Researcher: The antibody Fv covers a surface of strands, helices and loops on a barstar (barnase inhibitor) domain-containing protein from Micromonosporaceae.

The target sequence is MREAGTVNVVIDGRFILDEADLHRRLAGALGYGPYYCHDLDDLGRRLASGDPRPLQLVWIYAASLRLALGLELYDRYVRTLEEIEATDVGRDWNERFIFRVFE

The starting binder is VH: EVQLVESGGGVVQPGRSLRLSCAASGFTIGGSEMHWVRQAPGRGLEWVAVIRRFGGETHYVDSVKGRFTISRDNSKNTLYLQMNSLRAEDTAVYFCASFTAYSQSPFAYWGQGTLVTVSS VL: DIQMTQSPSSLSASVGDRVTITCRASQSFFSFANWYQQKPGKAPNLLIFANDLLQSGVPSRFSGSGSGTEFTLTISSLQPEDFAAYYCLQALYDQSTFGQGTRLEIK

Predicted starting complex, target first:
Amino acid sequence: MREAGTVNVVIDGRFILDEADLHRRLAGALGYGPYYCHDLDDLGRRLASGDPRPLQLVWIYAASLRLALGLELYDRYVRTLEEIEATDVGRDWNERFIFRVFE
Amino acid sequence: EVQLVESGGGVVQPGRSLRLSCAASGFTIGGSEMHWVRQAPGRGLEWVAVIRRFGGETHYVDSVKGRFTISRDNSKNTLYLQMNSLRAEDTAVYFCASFTAYSQSPFAYWGQGTLVTVSS
Amino acid sequence: DIQMTQSPSSLSASVGDRVTITCRASQSFFSFANWYQQKPGKAPNLLIFANDLLQSGVPSRFSGSGSGTEFTLTISSLQPEDFAAYYCLQALYDQSTFGQGTRLEIK
């Protein structure tokens, strides 16, 4: 049973080699099981459905992550995550997905 | 070098309107999250408004909703704040501030500010 | 709305002193704060982001920490140029909230 507090996930871009590595880290931190597809589409569907909430996802040293993913793919991830965050605007803070990115 | 330069401040009577501009150089505002932050004389910082980089969604502090409009013109690399129905409590130095283009590091870049005085 | 309560509101200290400024958020599940320095007549400058990450060009005597609802900015050995106002910030998708500020004055 998850505590009513935040699930906090910090991704340190210095330690992410590629997209597959990002998803391995996310799957572990978010408790996604063996049917998680390890791609942005499935990540997006799960996060949009509230799996889990509350959730704070923080990327630090994101310039390194951008280098590992390439700019185009990085922008697709950031855009998708921000759009999911936007759908929670107006909800109680303990029911939100929060996405923060720091270089 | 990133630079933000505000203009358009001045003295106006209550109930009147004023438009602030913030000219940006060294980066493209269309790819950046842009904000207005104000500071009344002798007071602390107060966030006013944001325009998000994706989709151009806007949000405002409650005290200015319905009166202020944040916007940008990407072809001029300029941010705007349209301030209608001004009140004495809107008197402040207005700063434009930016996040970096690829992150949400809050307010990494600031302009010098422009003073708005609302008095009769 | 999220509130950030900053303390103390003013502080007198001498060069060489260790100084700590505290910020408390009204919500317990946000664990990140950002810190700014503002000198009179100037725009604020970012010092610390994401609780404890030092902005480029900021001296290492500045450090930050935080967990739960409580966040701190520490200056390990105060220098003459550090006499300024300091603000904490929590920035979210649809709102940003500054603390009320701390004036750090020479004793």

What lies against that surface?

Modeller: All structures and binding effects here are computed, not measured. Numbering is sequential along each chain; HC and LC mark the binder's heavy and light chains, and unmarked residues are the target's. HC CDR-H2 meets the helix bearing Glu82, while CDR-H3 reaches Arg66, Leu71 and the strand around Val101. The LC covers neighbouring strands and the Trp93 loop.

Researcher: What does LC Phe29Ala do in CDR-L1?

Modeller: It is predicted to be advantageous and becomes the running best. The phenylalanine rests against Asn94, whereas alanine meets Trp93, and LC Phe30 gains Val58 and Arg100. Removing bulk may let the loop settle better, although CDR-H3 trades some contacts.

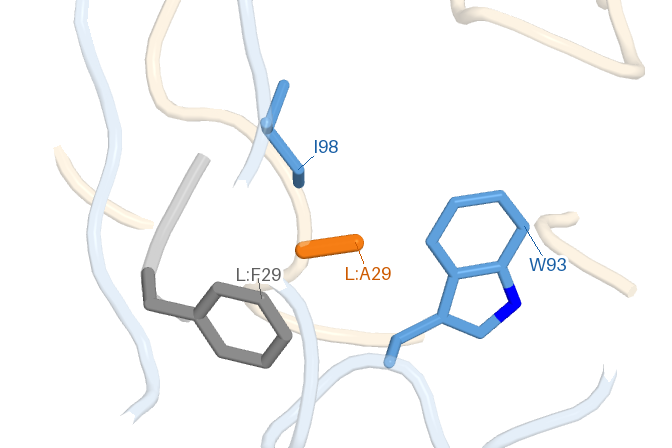
LC Phe29Ala near Trp93 and Ile98, with the old side chain gray, the new one orange and target residues blue. Each close-up shows one of several predicted models, with close polar atoms joined by dashes; the text counts only contacts that most of the models share.

Researcher: And HC Arg52Gly, in CDR-H2?

Modeller: This mutant is expected to be a much weaker binder. Arginine forms a salt bridge with Glu82, despite lying near the positive Arg100. Glycine cannot supply that charge, and the model finds no reliable placement for the binder.

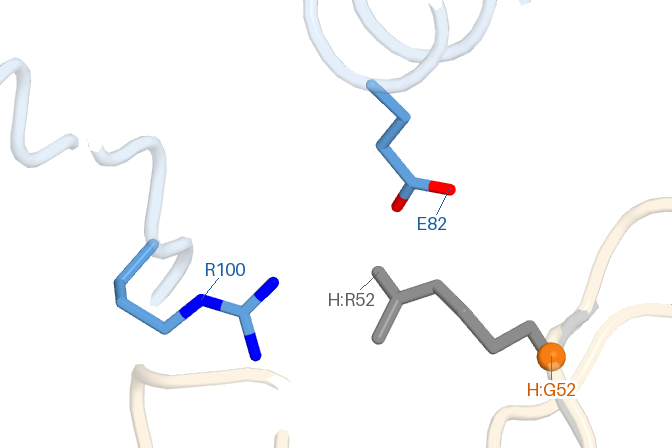
HC Arg52Gly laid onto the earlier pose, with Glu82 and Arg100.

Researcher: How about LC Phe32Leu/LC Phe49Trp, in CDR-L1 and the framework?

Modeller: The pair comes out far behind in the prediction. Leucine adds Gln56 and Phe102 to the old Val58 contact, and tryptophan adds Ile60 to Phe102. But the binder shifts, and LC Phe30 leaves Val58 and Arg100. Either replacement could be responsible.

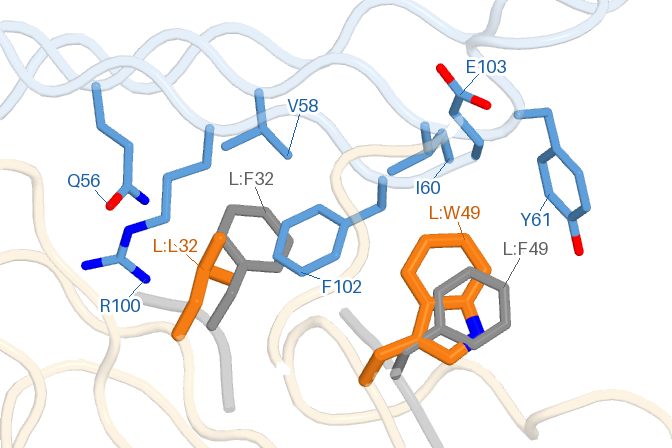
LC Phe32Leu/LC Phe49Trp with Gln56, Val58, Ile60 and Phe102.

Researcher: What about HC Glu57Pro, in CDR-H2?

Modeller: It is predicted to be damaging. Glutamate only grazes Ala86, and proline makes no lasting contact. HC Arg52 and HC Arg53 gain salt bridges, yet LC Phe30 again loses Val58 and Arg100. Proline's rigid backbone may act indirectly.

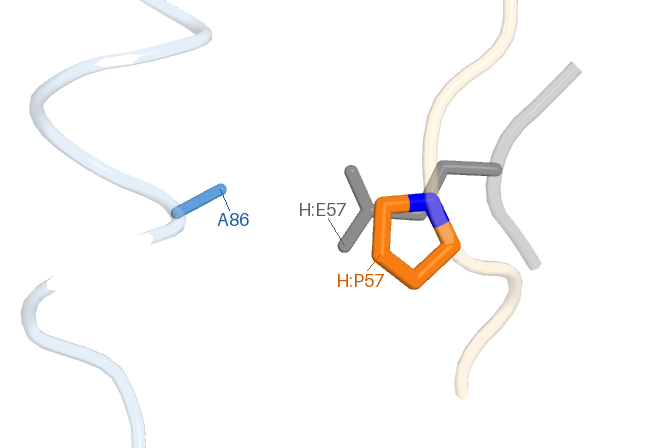
HC Glu57Pro beside Ala86.

Researcher: How does HC Gly55Asp/LC Phe49Met fare, in CDR-H2 and the framework?

Modeller: It comes out ahead in the prediction and becomes the running best. Neither residue at HC 55 holds a steady contact. Methionine keeps the phenylalanine's contact with Phe102 and also reaches Glu103. Its flexibility may suit that spot, but this mutant cannot apportion the credit.

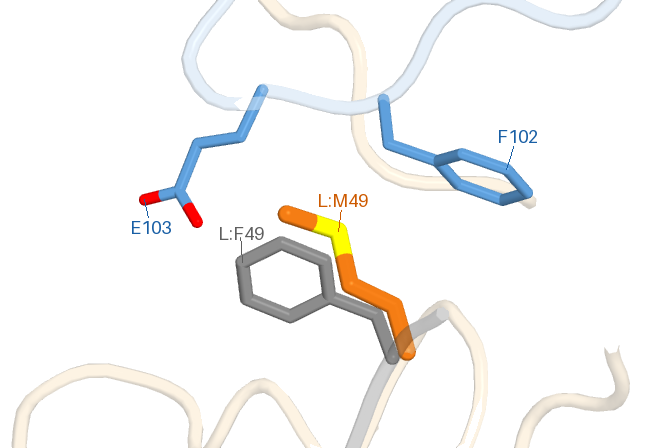
LC Phe49Met with Phe102 and Glu103.

Researcher: And HC Arg52Trp/HC Tyr102Ser, in CDR-H2 and CDR-H3?

Modeller: A far weaker binder is expected. The Glu82 salt bridge disappears, and tryptophan lies against Trp93 and Ile98 as the binder moves. Serine gives up the tyrosine's contacts with Arg66 and Leu71 and merely brushes Glu82. Both losses could contribute.

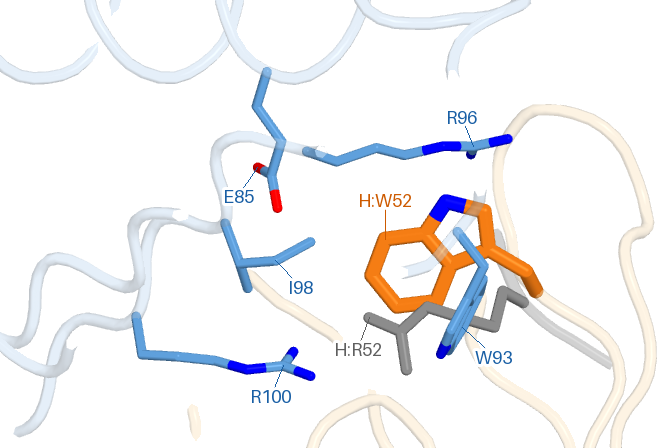
HC Arg52Trp near Trp93, Ile98 and Arg100, with the old binder laid onto the new pose.

Researcher: What happens with HC Gln104Asn, in CDR-H3?

Modeller: This is expected to be a stronger binder, and it is the new running best. In the preceding design, glutamine simply rests against Val101. Asparagine hydrogen-bonds to Glu82 and the backbone of Phe99 and Val101, while its own backbone bonds to Arg100 and Val101. The shorter amide seems to fit better between helix and strand.

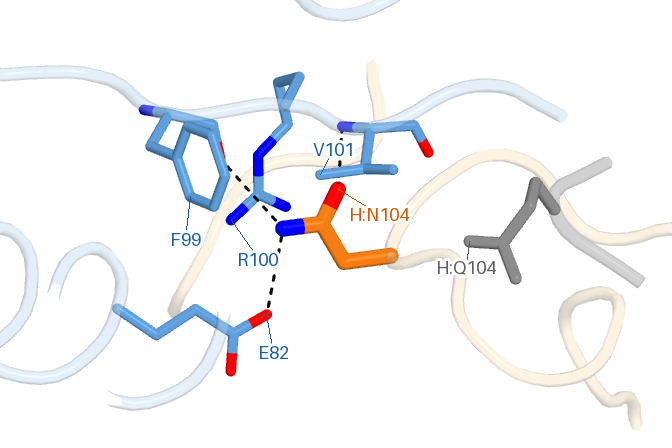
HC Gln104Asn with Glu82, Phe99, Arg100 and Val101, the old binder laid onto the new pose.

Researcher: What of HC Phe54Tyr, in CDR-H2?

Modeller: It is predicted to be tolerated, without a gain, so the running best stays. The ring still lies along Val78, Arg79 and Glu82, and the hydroxyl bonds to Asp75. That bond may only repay the cost of displacing water.

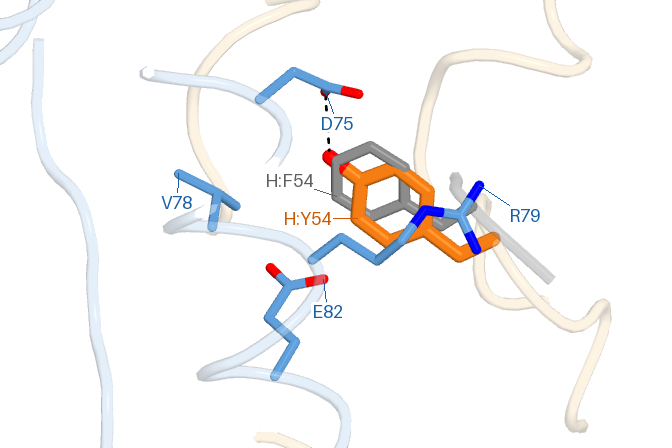
HC Phe54Tyr with Asp75, Val78, Arg79 and Glu82.

Researcher: And HC Phe54Tyr/LC Tyr93Ser, which also alters CDR-L3?

Modeller: In the prediction, it falls far behind. LC Tyr93 covers Glu85, Ala86 and Val89, whereas serine scarcely reaches Trp93. HC Tyr54 bonds to Asp75 but leaves Val78 and Glu82, and HC Arg52 loses its salt bridge. Since HC Phe54Tyr alone is neutral, losing the LC ring is the likely cause.

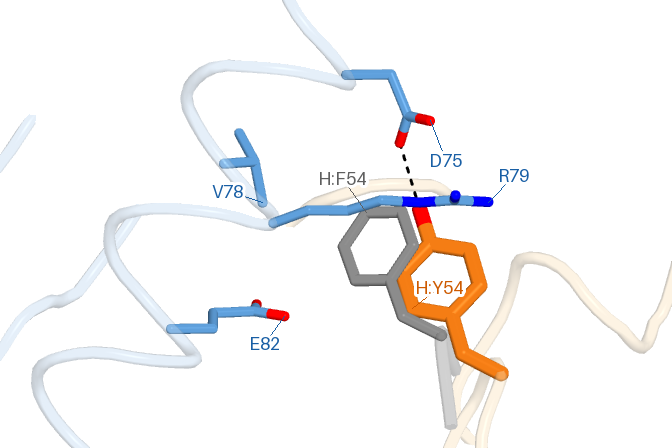
HC Phe54Tyr in the double mutant, with Asp75, Val78, Arg79 and Glu82.

Researcher: What about HC Pro106Gln/LC Ala91Val, in CDR-H3 and CDR-L3?

Modeller: The prediction is about level, and neither is kept. Glutamine exchanges proline's contact with Phe102 for a hydrogen bond to the Glu103 backbone. Valine loses the backbone bond that alanine makes to Arg100. Gain and loss may cancel.

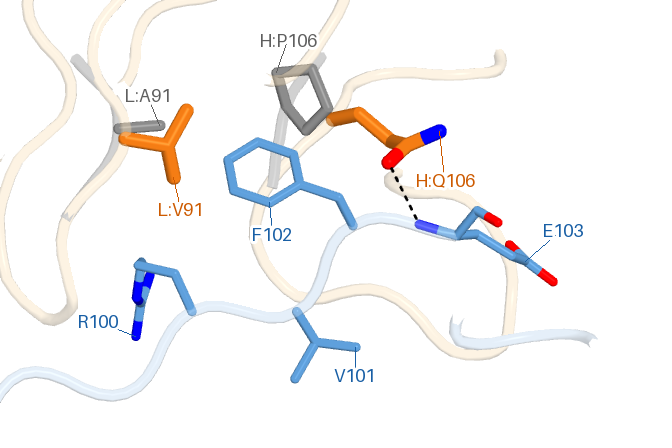
HC Pro106Gln/LC Ala91Val along Arg100, Val101, Phe102 and Glu103.

Researcher: How about HC Asp55Thr/LC Met49Phe?

Modeller: Together they are predicted to be severely damaging. Threonine meets Glu83, where aspartate has no steady partner, and phenylalanine keeps Phe102 but loses Glu103. The backbone bond from HC Asn104 to Arg100 also goes, as does the one from LC Ala29 to Gln56, suggesting a wider disturbance.

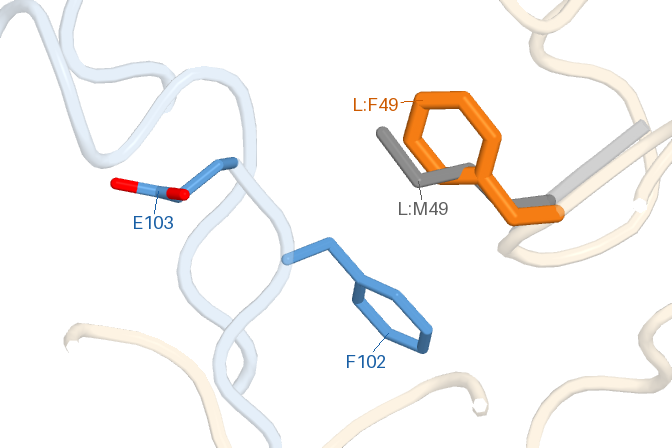
LC Met49Phe with Phe102 and Glu103.

Researcher: And HC Asp55Thr/LC Phe30Ser, reaching into CDR-L1?

Modeller: This mutant is expected to be a weaker binder. Threonine hardly meets Glu83. LC Phe30 spans Gln56, Val58, Ile98, Arg100 and Phe102, while serine offers just a hydrogen bond to Gln56. Uncovering that largely hydrophobic patch plausibly costs something, though neither replacement is tested alone.

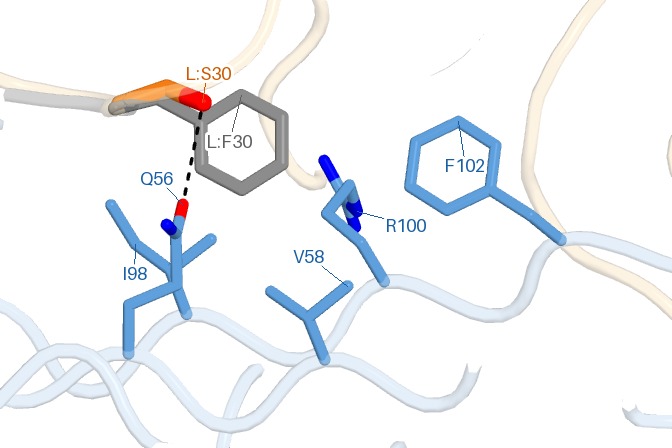
LC Phe30Ser with Gln56, Val58, Ile98, Arg100 and Phe102.

Researcher: What does HC Tyr102Glu do in CDR-H3?

Modeller: It comes out far behind in the prediction. Tyrosine nestles against Arg66, Leu71 and Tyr74, with a backbone bond to Tyr74. Glutamate makes only a backbone bond to Arg66, with no salt bridge, and HC Asn104 loses its bond to Glu82. The site appears to need a large ring, consistent with the earlier serine mutant.

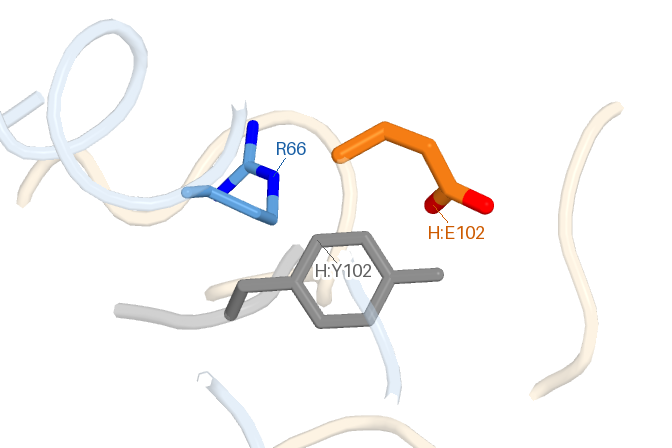
HC Tyr102Glu near Arg66, with the old binder laid onto the new pose.

Researcher: And HC Thr100Ser, in the same loop?

Modeller: It is predicted to be tolerated, leaving the running best unchanged. Threonine skims Glu103 and serine touches it more fully, so the methyl group seems to matter little.

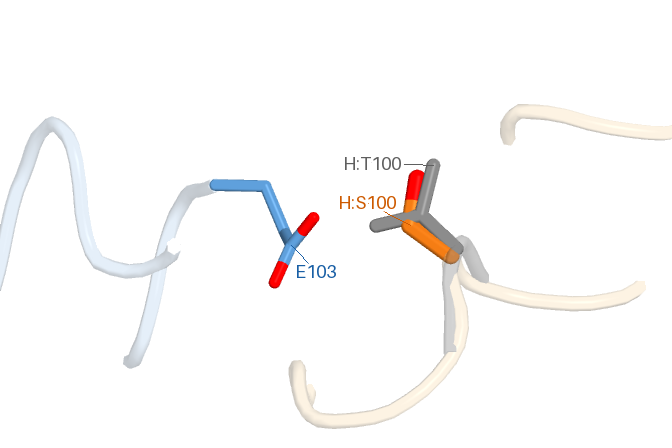
HC Thr100Ser beside Glu103.

Researcher: What about HC Phe54Tyr/LC Met49Phe?

Modeller: The prediction puts it behind. Tyrosine gains Asp75 but leaves Glu82, and phenylalanine again lacks methionine's reach to Glu103. Because HC Phe54Tyr is neutral alone, this points to methionine as the better residue at LC 49.

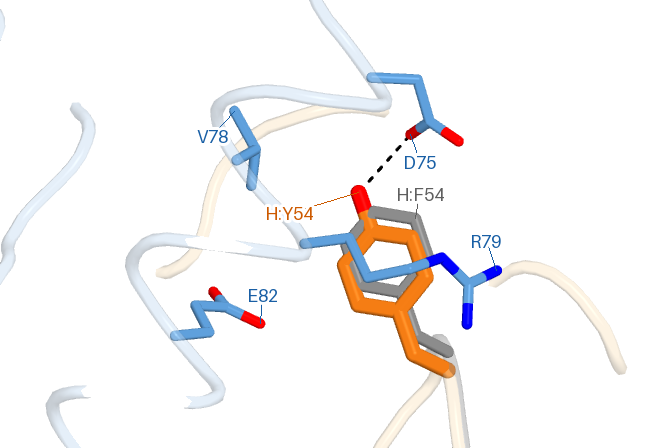
HC Phe54Tyr in this pairing, with Asp75, Val78, Arg79 and Glu82.

Researcher: How does HC Glu57Val/LC Ala91Val fare?

Modeller: It is predicted to be damaging. The faint Ala86 contact and the LC backbone bond to Arg100 disappear, and HC Asn104 loses its bonds to Glu82 and Phe99. LC Ala91Val also appears in a neutral pair, so the blame is uncertain.

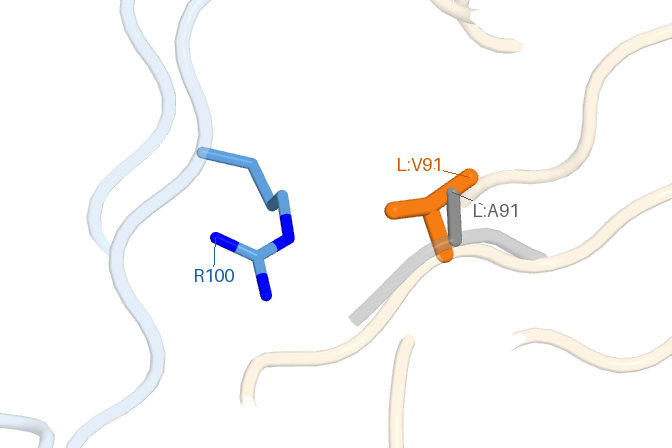
LC Ala91Val beside Arg100.

Researcher: And HC Glu57Asp?

Modeller: It comes out about even in the prediction and is not kept. Aspartate loses the light touch on Ala86, as proline and valine do, so that contact looks dispensable. Retaining a negative charge may matter, but the contacts do not show why.

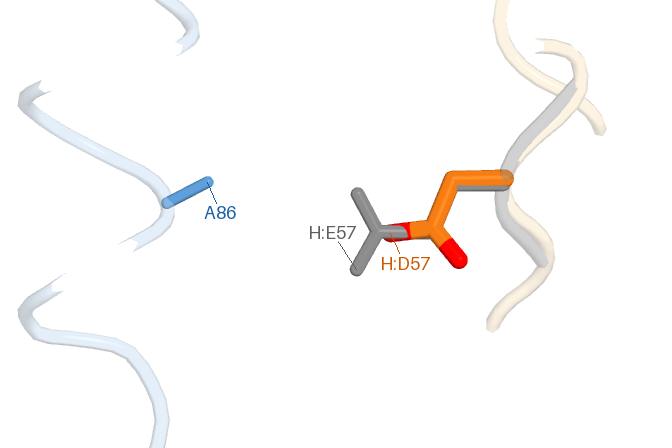
HC Glu57Asp beside Ala86.

Researcher: Which design is best overall?

Modeller: The one carrying LC Phe29Ala/HC Gly55Asp/LC Phe49Met/HC Gln104Asn. It is expected to be a much stronger binder than the start, with a confidently modelled interface.

Its sequence is VH: EVQLVESGGGVVQPGRSLRLSCAASGFTIGGSEMHWVRQAPGRGLEWVAVIRRFDGETHYVDSVKGRFTISRDNSKNTLYLQMNSLRAEDTAVYFCASFTAYSNSPFAYWGQGTLVTVSS VL: DIQMTQSPSSLSASVGDRVTITCRASQSAFSFANWYQQKPGKAPNLLIMANDLLQSGVPSRFSGSGSGTEFTLTISSLQPEDFAAYYCLQALYDQSTFGQGTRLEIK

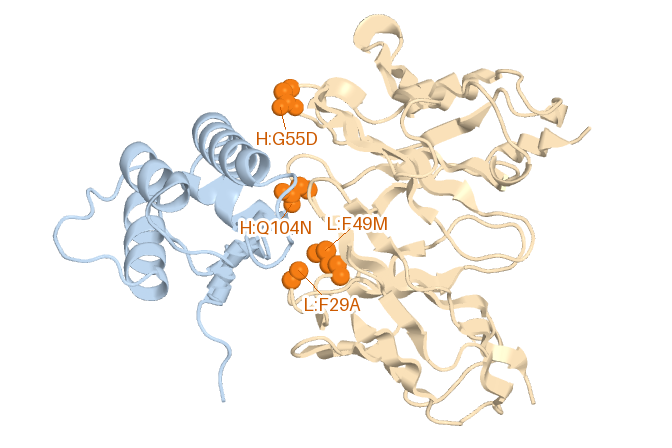
The final complex, with the target pale blue, the binder pale orange and side chains that differ from the start as orange spheres.

Researcher: What does this target want from a binder?

Modeller: The predictions favor a positive arginine at HC 52 for Glu82, and a short amide at HC 104 linking Glu82 to the strand around Val101. They favor aromatic rings at HC 102 against Arg66, Leu71 and Tyr74, at LC 93 over Glu85, Ala86 and Val89, and probably at LC 30 across Val58 and Ile98. Either phenylalanine or tyrosine serves at HC 54.

Small alanine is preferred at LC 29 beside Trp93, and flexible methionine at LC 49 beside Phe102 and Glu103. The predictions argue against removing the HC 52 charge, exchanging the rings at HC 102, LC 93 or LC 30 for small or charged side chains, and placing proline at HC 57. Added contacts bring no predicted benefit when these anchors are lost.